A helical minibinder against nicotinamidase

The surface of nicotinamidase that this binder covers is made mostly of loops. Prolines, glycines and aromatic side chains lie across its middle, with charged residues around the rim. The binder, 69 residues long, meets it chiefly through its first two helices. Every structure and outcome here is a computed prediction, and none is a laboratory measurement.

Target sequence: MPKEALIVVDMQRDFMPGGALPVPEGDTIIPKCNEYIKKFKEKGALIVATRDWHPPNHISFKERGGPWPPHCVQNTPGAEFVVDLPEDAIIISKATEPDKEAYSGFEGTNLAEILRENGVEKVYICGVATEYCVKATALDAVRHGFETYLLSDAVKGINPEDEKKALEEMKRAGVKIL

Starting binder sequence: QKYYDEEEFRLFLENAEEAGRSPSYAYFEYRMFASHVAYTSDDPEEREEYKKVYPEIAEGLAKAEEAER

In silico complex, binder last:
Amino acid sequence: MPKEALIVVDMQRDFMPGGALPVPEGDTIIPKCNEYIKKFKEKGALIVATRDWHPPNHISFKERGGPWPPHCVQNTPGAEFVVDLPEDAIIISKATEPDKEAYSGFEGTNLAEILRENGVEKVYICGVATEYCVKATALDAVRHGFETYLLSDAVKGINPEDEKKALEEMKRAGVKIL
Amino acid sequence: QKYYDEEEFRLFLENAEEAGRSPSYAYFEYRMFASHVAYTSDDPEEREEYKKVYPEIAEGLAKAEEAER
């Protein structure tokens, strides 16, 4: 029945101001994300939320030589969602193994299979960060054959120049910027 | 005349190798790290410094990606 899905990317406490790896002003899109969650749920769309869900010894952490402080560690407050997800939302946990990183919600997950099994044809993407996990997820959605839309009023990134380049890259790949 | 910390980037190369990734992945992650520092560090001198070096990182990434095709 649902031909549409909303994919809410990595809207987690550690990525908000005050978190371990903040997106500057990332919390400002929370109200808009919640509006979209409610609107898409009311339309009968599938609601998907991706999350970083790292073990404490994840390869991306500084003690392993990676770029980041510990963040979104499994079963910690930092990994908790900051948006109002319905009880039947599909949760996609990524980068869950110590030696594997994933920026796209499709990478190393069953997201594509879930979307197909639910008859999804169109995906709408919001969340953080525009130029990283959001872009990677949107590009993978196109590669998997989904008609892909970016909700540009409900994304936030870190580097404004790179955000602009990411939007251009997504558009060139066939993502429809709304 | 270094545009980025070579010792710091070496750690990114080692991390990428451990993860079974290419050198372009190390550039990609280092650029992400540098960009985050440039826009979130509490030290304004550090923010300015990383803004100066990250175009060189971006150039390195583009070259590595082309070489790996």

Each design is made from, and compared with, the current lead, which at first is the starting binder.

The first design changes Glu29 to Val in the binder's second helix. The glutamate rests on the target's Pro67 and hydrogen-bonds to Tyr103, but lies near the like-charged Glu101. With valine in place, the target is predicted to be engaged better, and this design becomes the current lead. Val29 keeps the proline contact, and the binder's Ala19 now reaches the target's Ile59. Relief from charge repulsion probably outweighs the lost hydrogen bond.

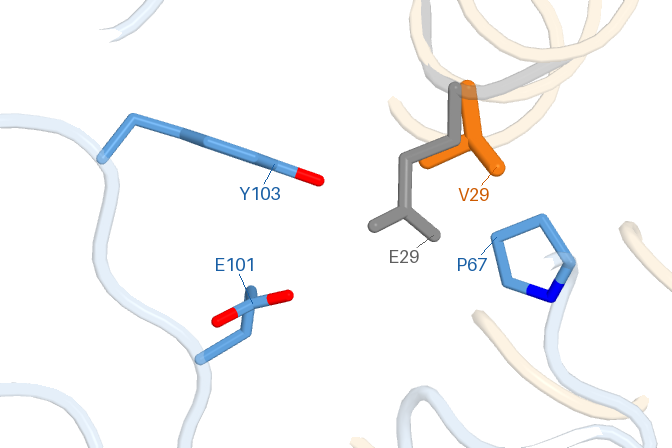
Glu29 to Val beside Pro67, Glu101 and Tyr103, with the old side chain gray, the new one orange and target residues blue. Only one of the repeated predictions is pictured each time, with dashes for its possible hydrogen bonds; the text goes by what most predictions agree on, which may be fewer bonds.

The next design combines Leu11 to Asn with Tyr25 to Phe. In the first helix, Leu11 grazes the target's Gly65; in the second, Tyr25 brushes its Glu101 and Tyr103. The variant is modelled to associate far less readily than the current lead. Neither new residue makes a lasting contact, and the binder's Asn15 loses its hydrogen bonds to the backbone of the target's Ile59 and Arg64. Either mutation could be responsible.

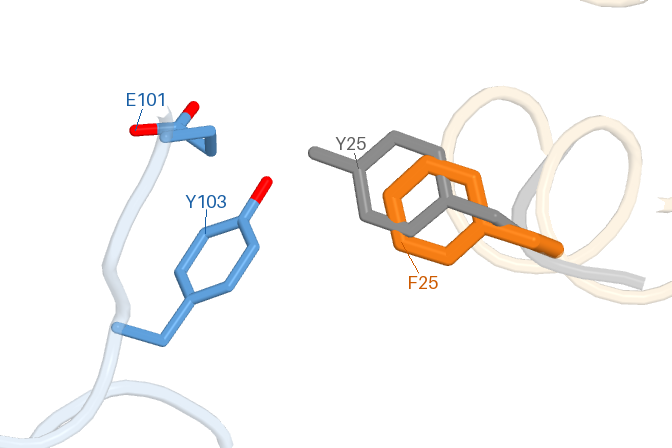
Tyr25 to Phe near the target's Glu101 and Tyr103.

Glu18 to Asp comes together with Tyr25 to Met. Glu18, in the first helix, lies against the target's Ile59 and forms a salt bridge with Arg64, close to Asp99, while Tyr25 has only its light contacts. These mutations make the binder's predicted binding much weaker. Neither replacement holds on to the target. Aspartate keeps the charge but may be too short to reach the arginine, though the loss of the tyrosine could matter too.

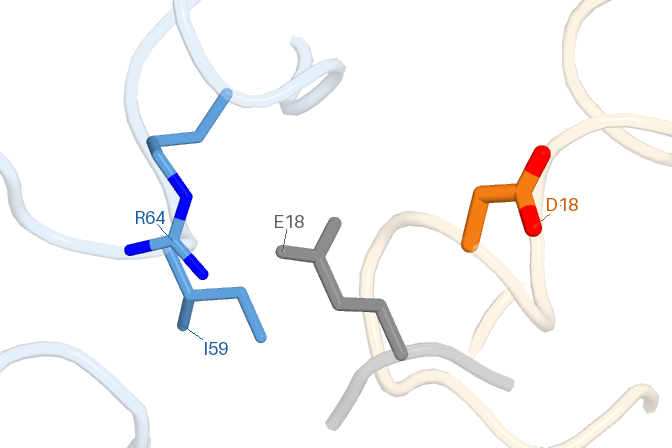
Glu18 to Asp near the target's Ile59 and Arg64.

His36 to Tyr alters a second-helix residue that sits against the target's Leu21, Trp68 and Ile158. With tyrosine in place, predicted engagement is worse than for the current lead. The larger ring keeps those neighbors and adds packing and a backbone hydrogen bond at the target's Pro22, but the binder's Asn15 lets go of the target's Ile59, Arg64 and Gly65. The tyrosine itself seems to fit, so the cost may lie in how the first helix sits.

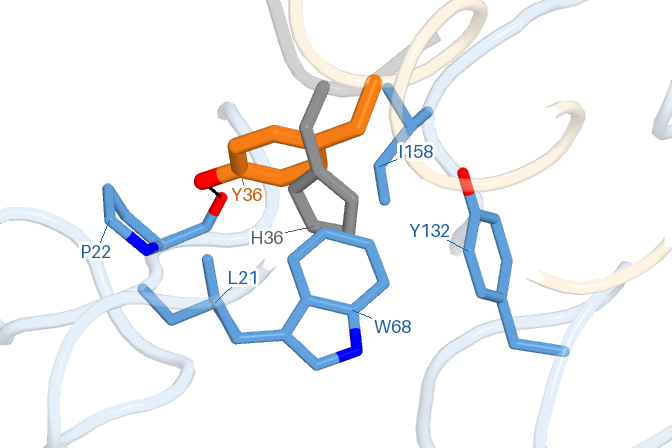
His36 to Tyr among the target's Leu21, Pro22, Trp68 and Ile158.

Phe28 to Leu and Phe33 to Ile replace two rings on the second helix. Phe28 leans on the target's Tyr103, and Phe33 on its Pro67 and Trp68. This variant is expected to associate much less readily. Leu28 loses touch, Ile33 keeps only the proline, and the binder shifts on the surface. The smaller, branched side chains probably cannot match the broad contact of a flat ring.

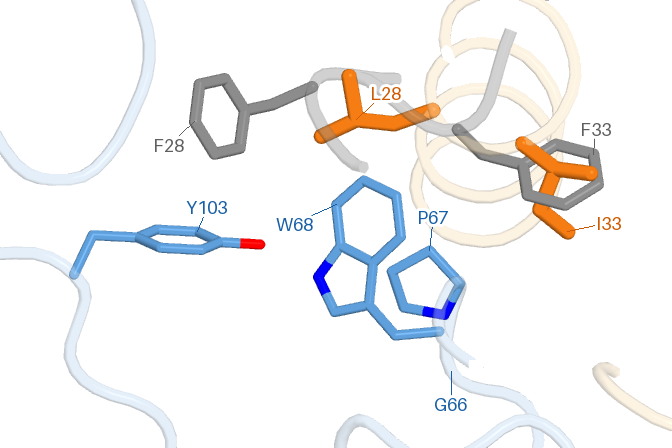
Phe28 to Leu and Phe33 to Ile by the target's Pro67, Trp68 and Tyr103.

Another design joins Ala19 to Arg, Val29 to Asp and Tyr39 to Phe. On the target, Ala19 touches Ile59, Val29 touches Pro67, and Tyr39, further along the second helix, covers Ile158, Asn159 and Pro160. Together the mutations greatly weaken predicted binding. All three positions keep their partners, although the binder's Phe33 parts from the target's Trp68. Putting an acid back against the proline is a plausible cost, but it is not isolated here.

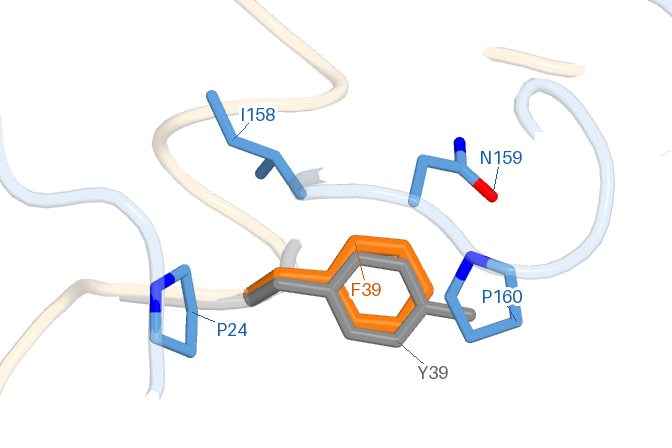
Tyr39 to Phe beside the target's Ile158, Asn159 and Pro160.

Tyr25 to Trp enlarges the ring that skims the target's Glu101 and Tyr103. With tryptophan in place, the target is modelled as far more poorly engaged. Trp25 settles against the target's Glu101, but the binder's Glu18 loses its salt bridge and Asn15 loses a hydrogen bond. The bulkier ring may displace the first helix. Since the designs carrying Phe or Met here also fare badly, tyrosine's particular size and hydroxyl may both count.

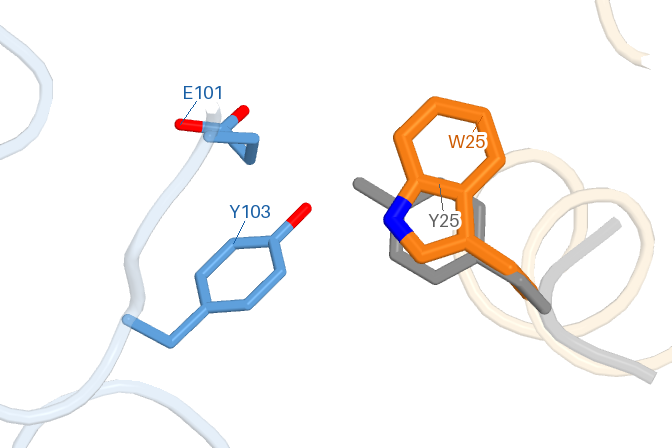
Tyr25 to Trp near the target's Glu101 and Tyr103.

Glu18 to Tyr replaces the acid that lies on the target's Ile59 and pairs with Arg64. The variant is predicted to associate less readily. Tyr18 still covers the isoleucine but cannot form a salt bridge, and the binder's Ala19 loses its contact. Taken with the aspartate design, this suggests that the position benefits from both charge and reach.

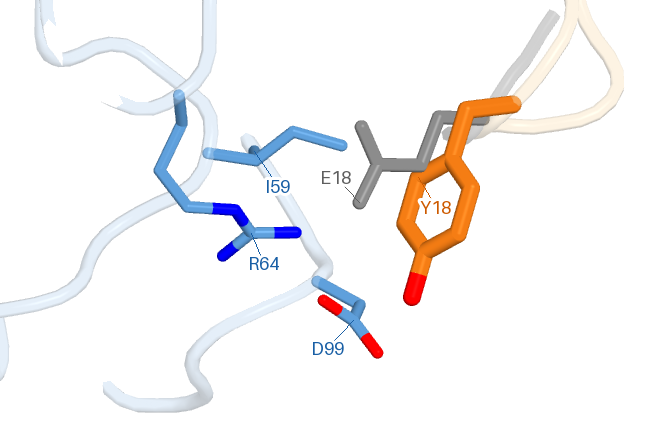
Glu18 to Tyr near the target's Ile59, Arg64 and Asp99.

Phe12 to Val, Ala19 to Val and Arg21 to Pro are made together. Phe12, in the first helix, lies over the target's Gly66 and Pro67, and Ala19 meets its Ile59. Arg21, in the binder's loop between these helices, hydrogen-bonds to the backbone of the target's Glu101 and pairs with Glu107. The mutations leave predicted binding far poorer, and no reliable bound arrangement emerges. Losing a ring, losing a charge and stiffening the loop could each contribute.

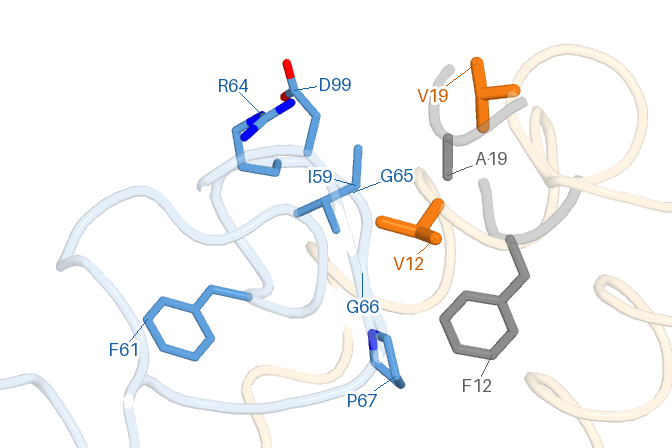
Phe12 to Val and Ala19 to Val, laid onto the current lead's pose, near the target's Ile59, Gly66 and Pro67.

Arg21 to Lys keeps the positive charge on the residue that links to the target's Glu101 backbone and Glu107. With lysine in place, computed engagement is worse. The salt bridge survives, but the backbone hydrogen bond does not. Arginine's branched guanidinium group can probably serve two partners more easily than lysine's single amino group.

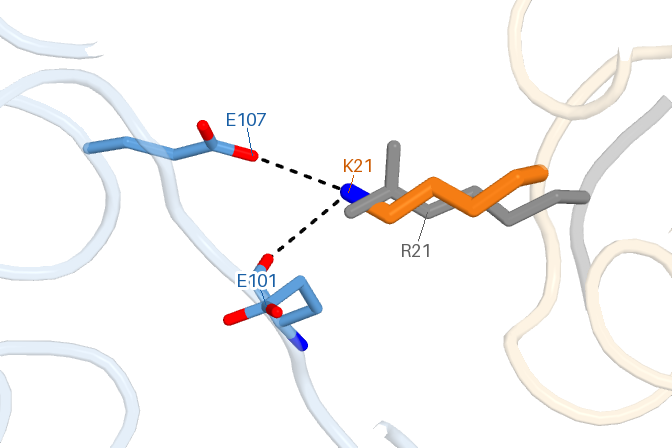
Arg21 to Lys by the target's Glu101 and Glu107.

Phe33 to Ile, now on its own, replaces the ring lying on the target's Pro67 and Trp68. The variant is expected to associate far less readily, and it cannot be placed on the target with confidence. This mutation is therefore enough for a large loss without any change at position 28. Aromatic rings pack well on proline and tryptophan, and hydrophobicity alone appears to be no substitute.

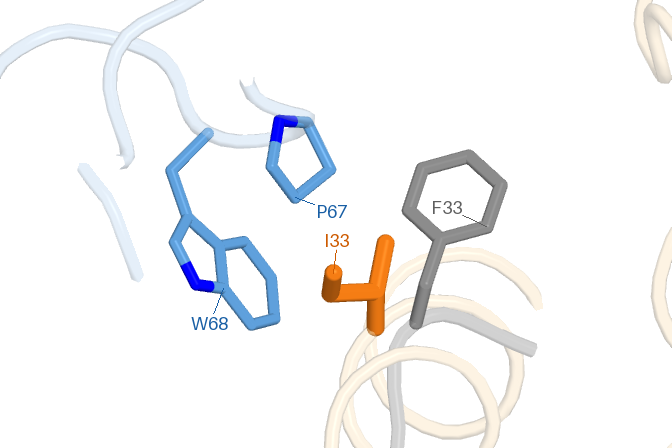
Phe33 to Ile beside the target's Pro67 and Trp68.

Ala19 to Val is next paired with Tyr39 to Phe. The alanine touches the target's Ile59, and the tyrosine spans its Ile158 to Pro160. The pair makes the binder bind worse in the prediction. Val19 retains its contact, but Phe39 no longer reaches the target's Ile158, and the binder's Asn15 loses a hydrogen bond. Phe39 does reach that isoleucine in the earlier design carrying it, so the missing hydroxyl is not a clear explanation.

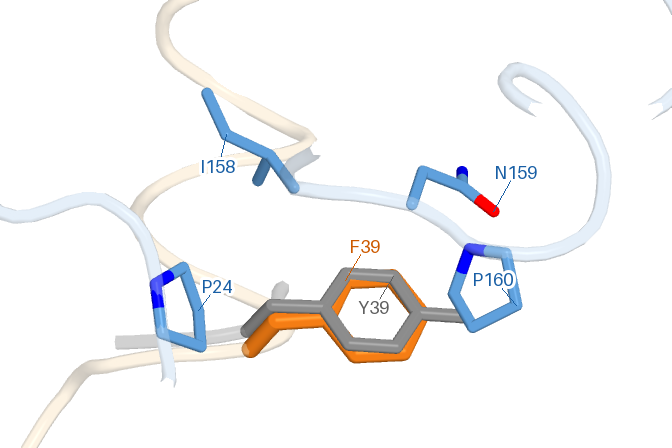
Tyr39 to Phe with the target's Pro24, Ile158, Asn159 and Pro160.

Arg31 to Lys and Met32 to Phe change neighbors in the second helix. Arg31 pairs with the target's Asp162, and Met32 nestles among its Trp68, Tyr103 and Tyr132. With both in place, the target is predicted to be engaged less well. The new residues keep the same partners, yet the binder's Phe12 and Asn15 lose contacts. A rigid ring may fit this cluster less comfortably than flexible methionine, though the lysine could share the blame.

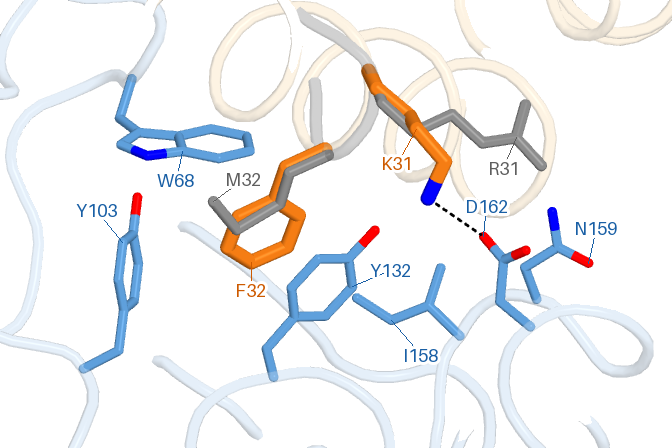
Arg31 to Lys and Met32 to Phe by the target's Trp68, Tyr103, Tyr132 and Asp162.

Leu11 to Phe, Phe12 to Leu and Phe28 to Met form the next design. The old residues lie, respectively, at the edge of the target's Gly65, over Gly66 and Pro67, and against Tyr103. Modelled association is far less favorable, with no dependable placement of the binder. Two interface rings disappear at once, a likely cause that cannot be separated from the added bulk at position 11.

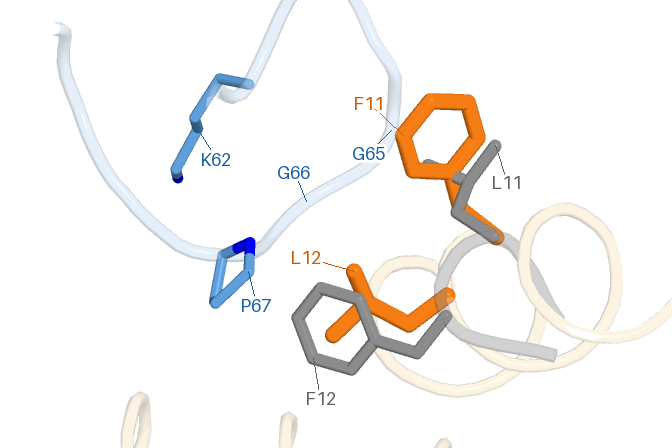
Leu11 to Phe and Phe12 to Leu near the target's Gly65, Gly66 and Pro67.

Leu11 to Ile, Phe12 to Tyr and His36 to Phe are combined. Leu11 and Phe12 face the target's loop from Gly65 to Pro67, while His36 meets its Leu21, Trp68 and Ile158. The three mutations sharply reduce predicted binding. Again no trustworthy complex is obtained, so contacts offer no explanation, but substitutions that look conservative can evidently be costly in combination.

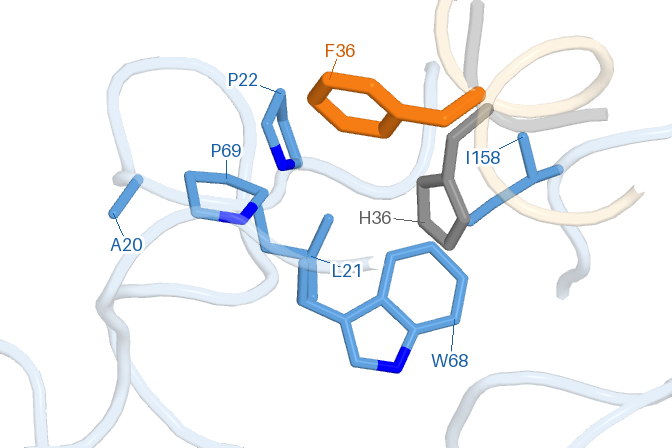
His36 to Phe among the target's Leu21, Pro22, Trp68 and Ile158.

Tyr4 to Phe and Glu8 to Arg accompany His36 to Tyr. Tyr4, in the binder's opening loop, and Glu8, in the first helix, have no persistent target contact; His36 rests on the target's Leu21, Trp68 and Ile158. With all three in place, predicted engagement is far better, and this becomes the current lead. Tyr36 again adds packing and a backbone hydrogen bond at the target's Pro22, and this time the binder's Asn15 keeps its contacts, although Phe33 slips off the target's Trp68. Since Tyr36 alone does worse, one or both companions must matter. Neither touches the target steadily, so they may act through the binder's fold or charge.

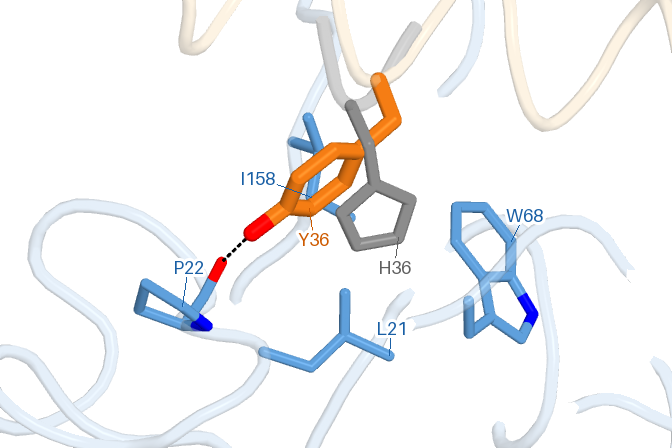
His36 to Tyr against the target's Leu21, Pro22, Trp68 and Ile158.

Glu6 to Pro and Glu17 to Lys alter two first-helix residues that make no regular contact with the target. The variant is predicted to associate more readily and becomes the current lead. The new residues also stay clear, but the binder's Arg8 now lies on the target's Lys62 and hydrogen-bonds to the backbone there and at Gly66, while the binder's Phe12 and Asn15 give up some contacts. Proline often suits the start of a helix, and the pair removes negative charge; either effect might reseat the helix.

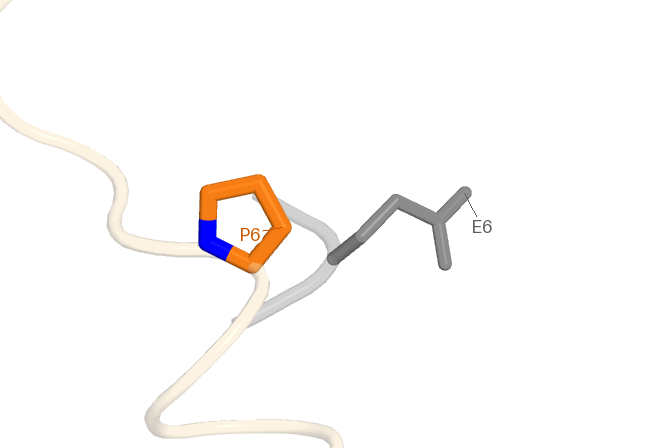
Glu6 to Pro, with the previous binder laid onto the new pose and no target residue near enough to draw.

Val29 to Glu is combined with Asp43 to Asn. Val29 sits on the target's Pro67, and Asp43, in the loop after the second helix, has no stable target contact. These mutations make predicted binding much worse. Glu29 keeps the proline contact but is again near the target's Glu101, and the binder's Arg8 loses its hold. Charge repulsion would agree with the first design, although a role for Asn43 cannot be excluded.

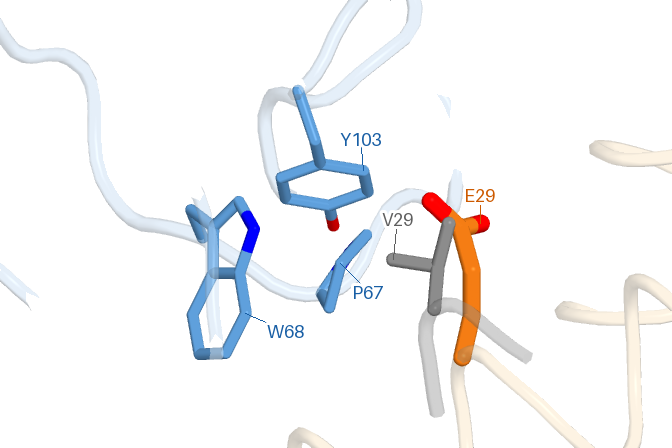
Val29 to Glu near the target's Pro67, Trp68 and Tyr103.

The best design overall carries Tyr4 to Phe, Glu6 to Pro, Glu8 to Arg, Glu17 to Lys, Glu29 to Val and His36 to Tyr. It is predicted to bind far better than the starting binder, with a confidently modelled interface.

Final binder sequence: QKYFDPERFRLFLENAKEAGRSPSYAYFVYRMFASYVAYTSDDPEEREEYKKVYPEIAEGLAKAEEAER

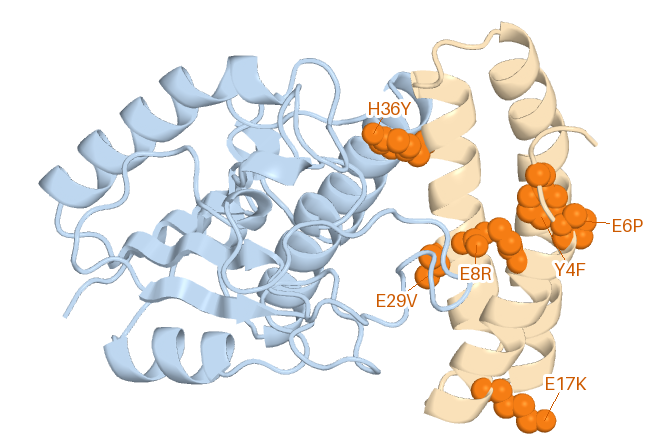
The whole final complex, with the target pale blue, the binder pale orange and side chains that differ from the start as orange spheres.

Against this target, the predictions favor a second helix with an aromatic and nonpolar face. The clearest preferences are for the binder's Phe33 on the target's Pro67 and Trp68, uncharged Val29 beside that proline, and Tyr25, which in the final complex packs against the target's Ile59 and hydrogen-bonds to Glu101. The binder's Phe28 and Met32 fill in around the target's Tyr103, and Tyr39 covers the target's Ile158 to Pro160, though these are only varied in combination. Tyr36 reaches the target's Pro22 backbone, but is favored only in company with the mutations at positions 4 and 8.

On the first helix, the predictions favor Phe12 over the target's glycines, with Arg8 and Asn15 supplying hydrogen bonds to that loop's backbone. The binder's Glu18 and Arg21 outperform their replacements, although neither is among the final modelled contacts. The changes to avoid are an acid at position 29, aliphatic replacements for the interface rings, and added bulk at position 25. A new local contact is worth having only if both helices stay seated.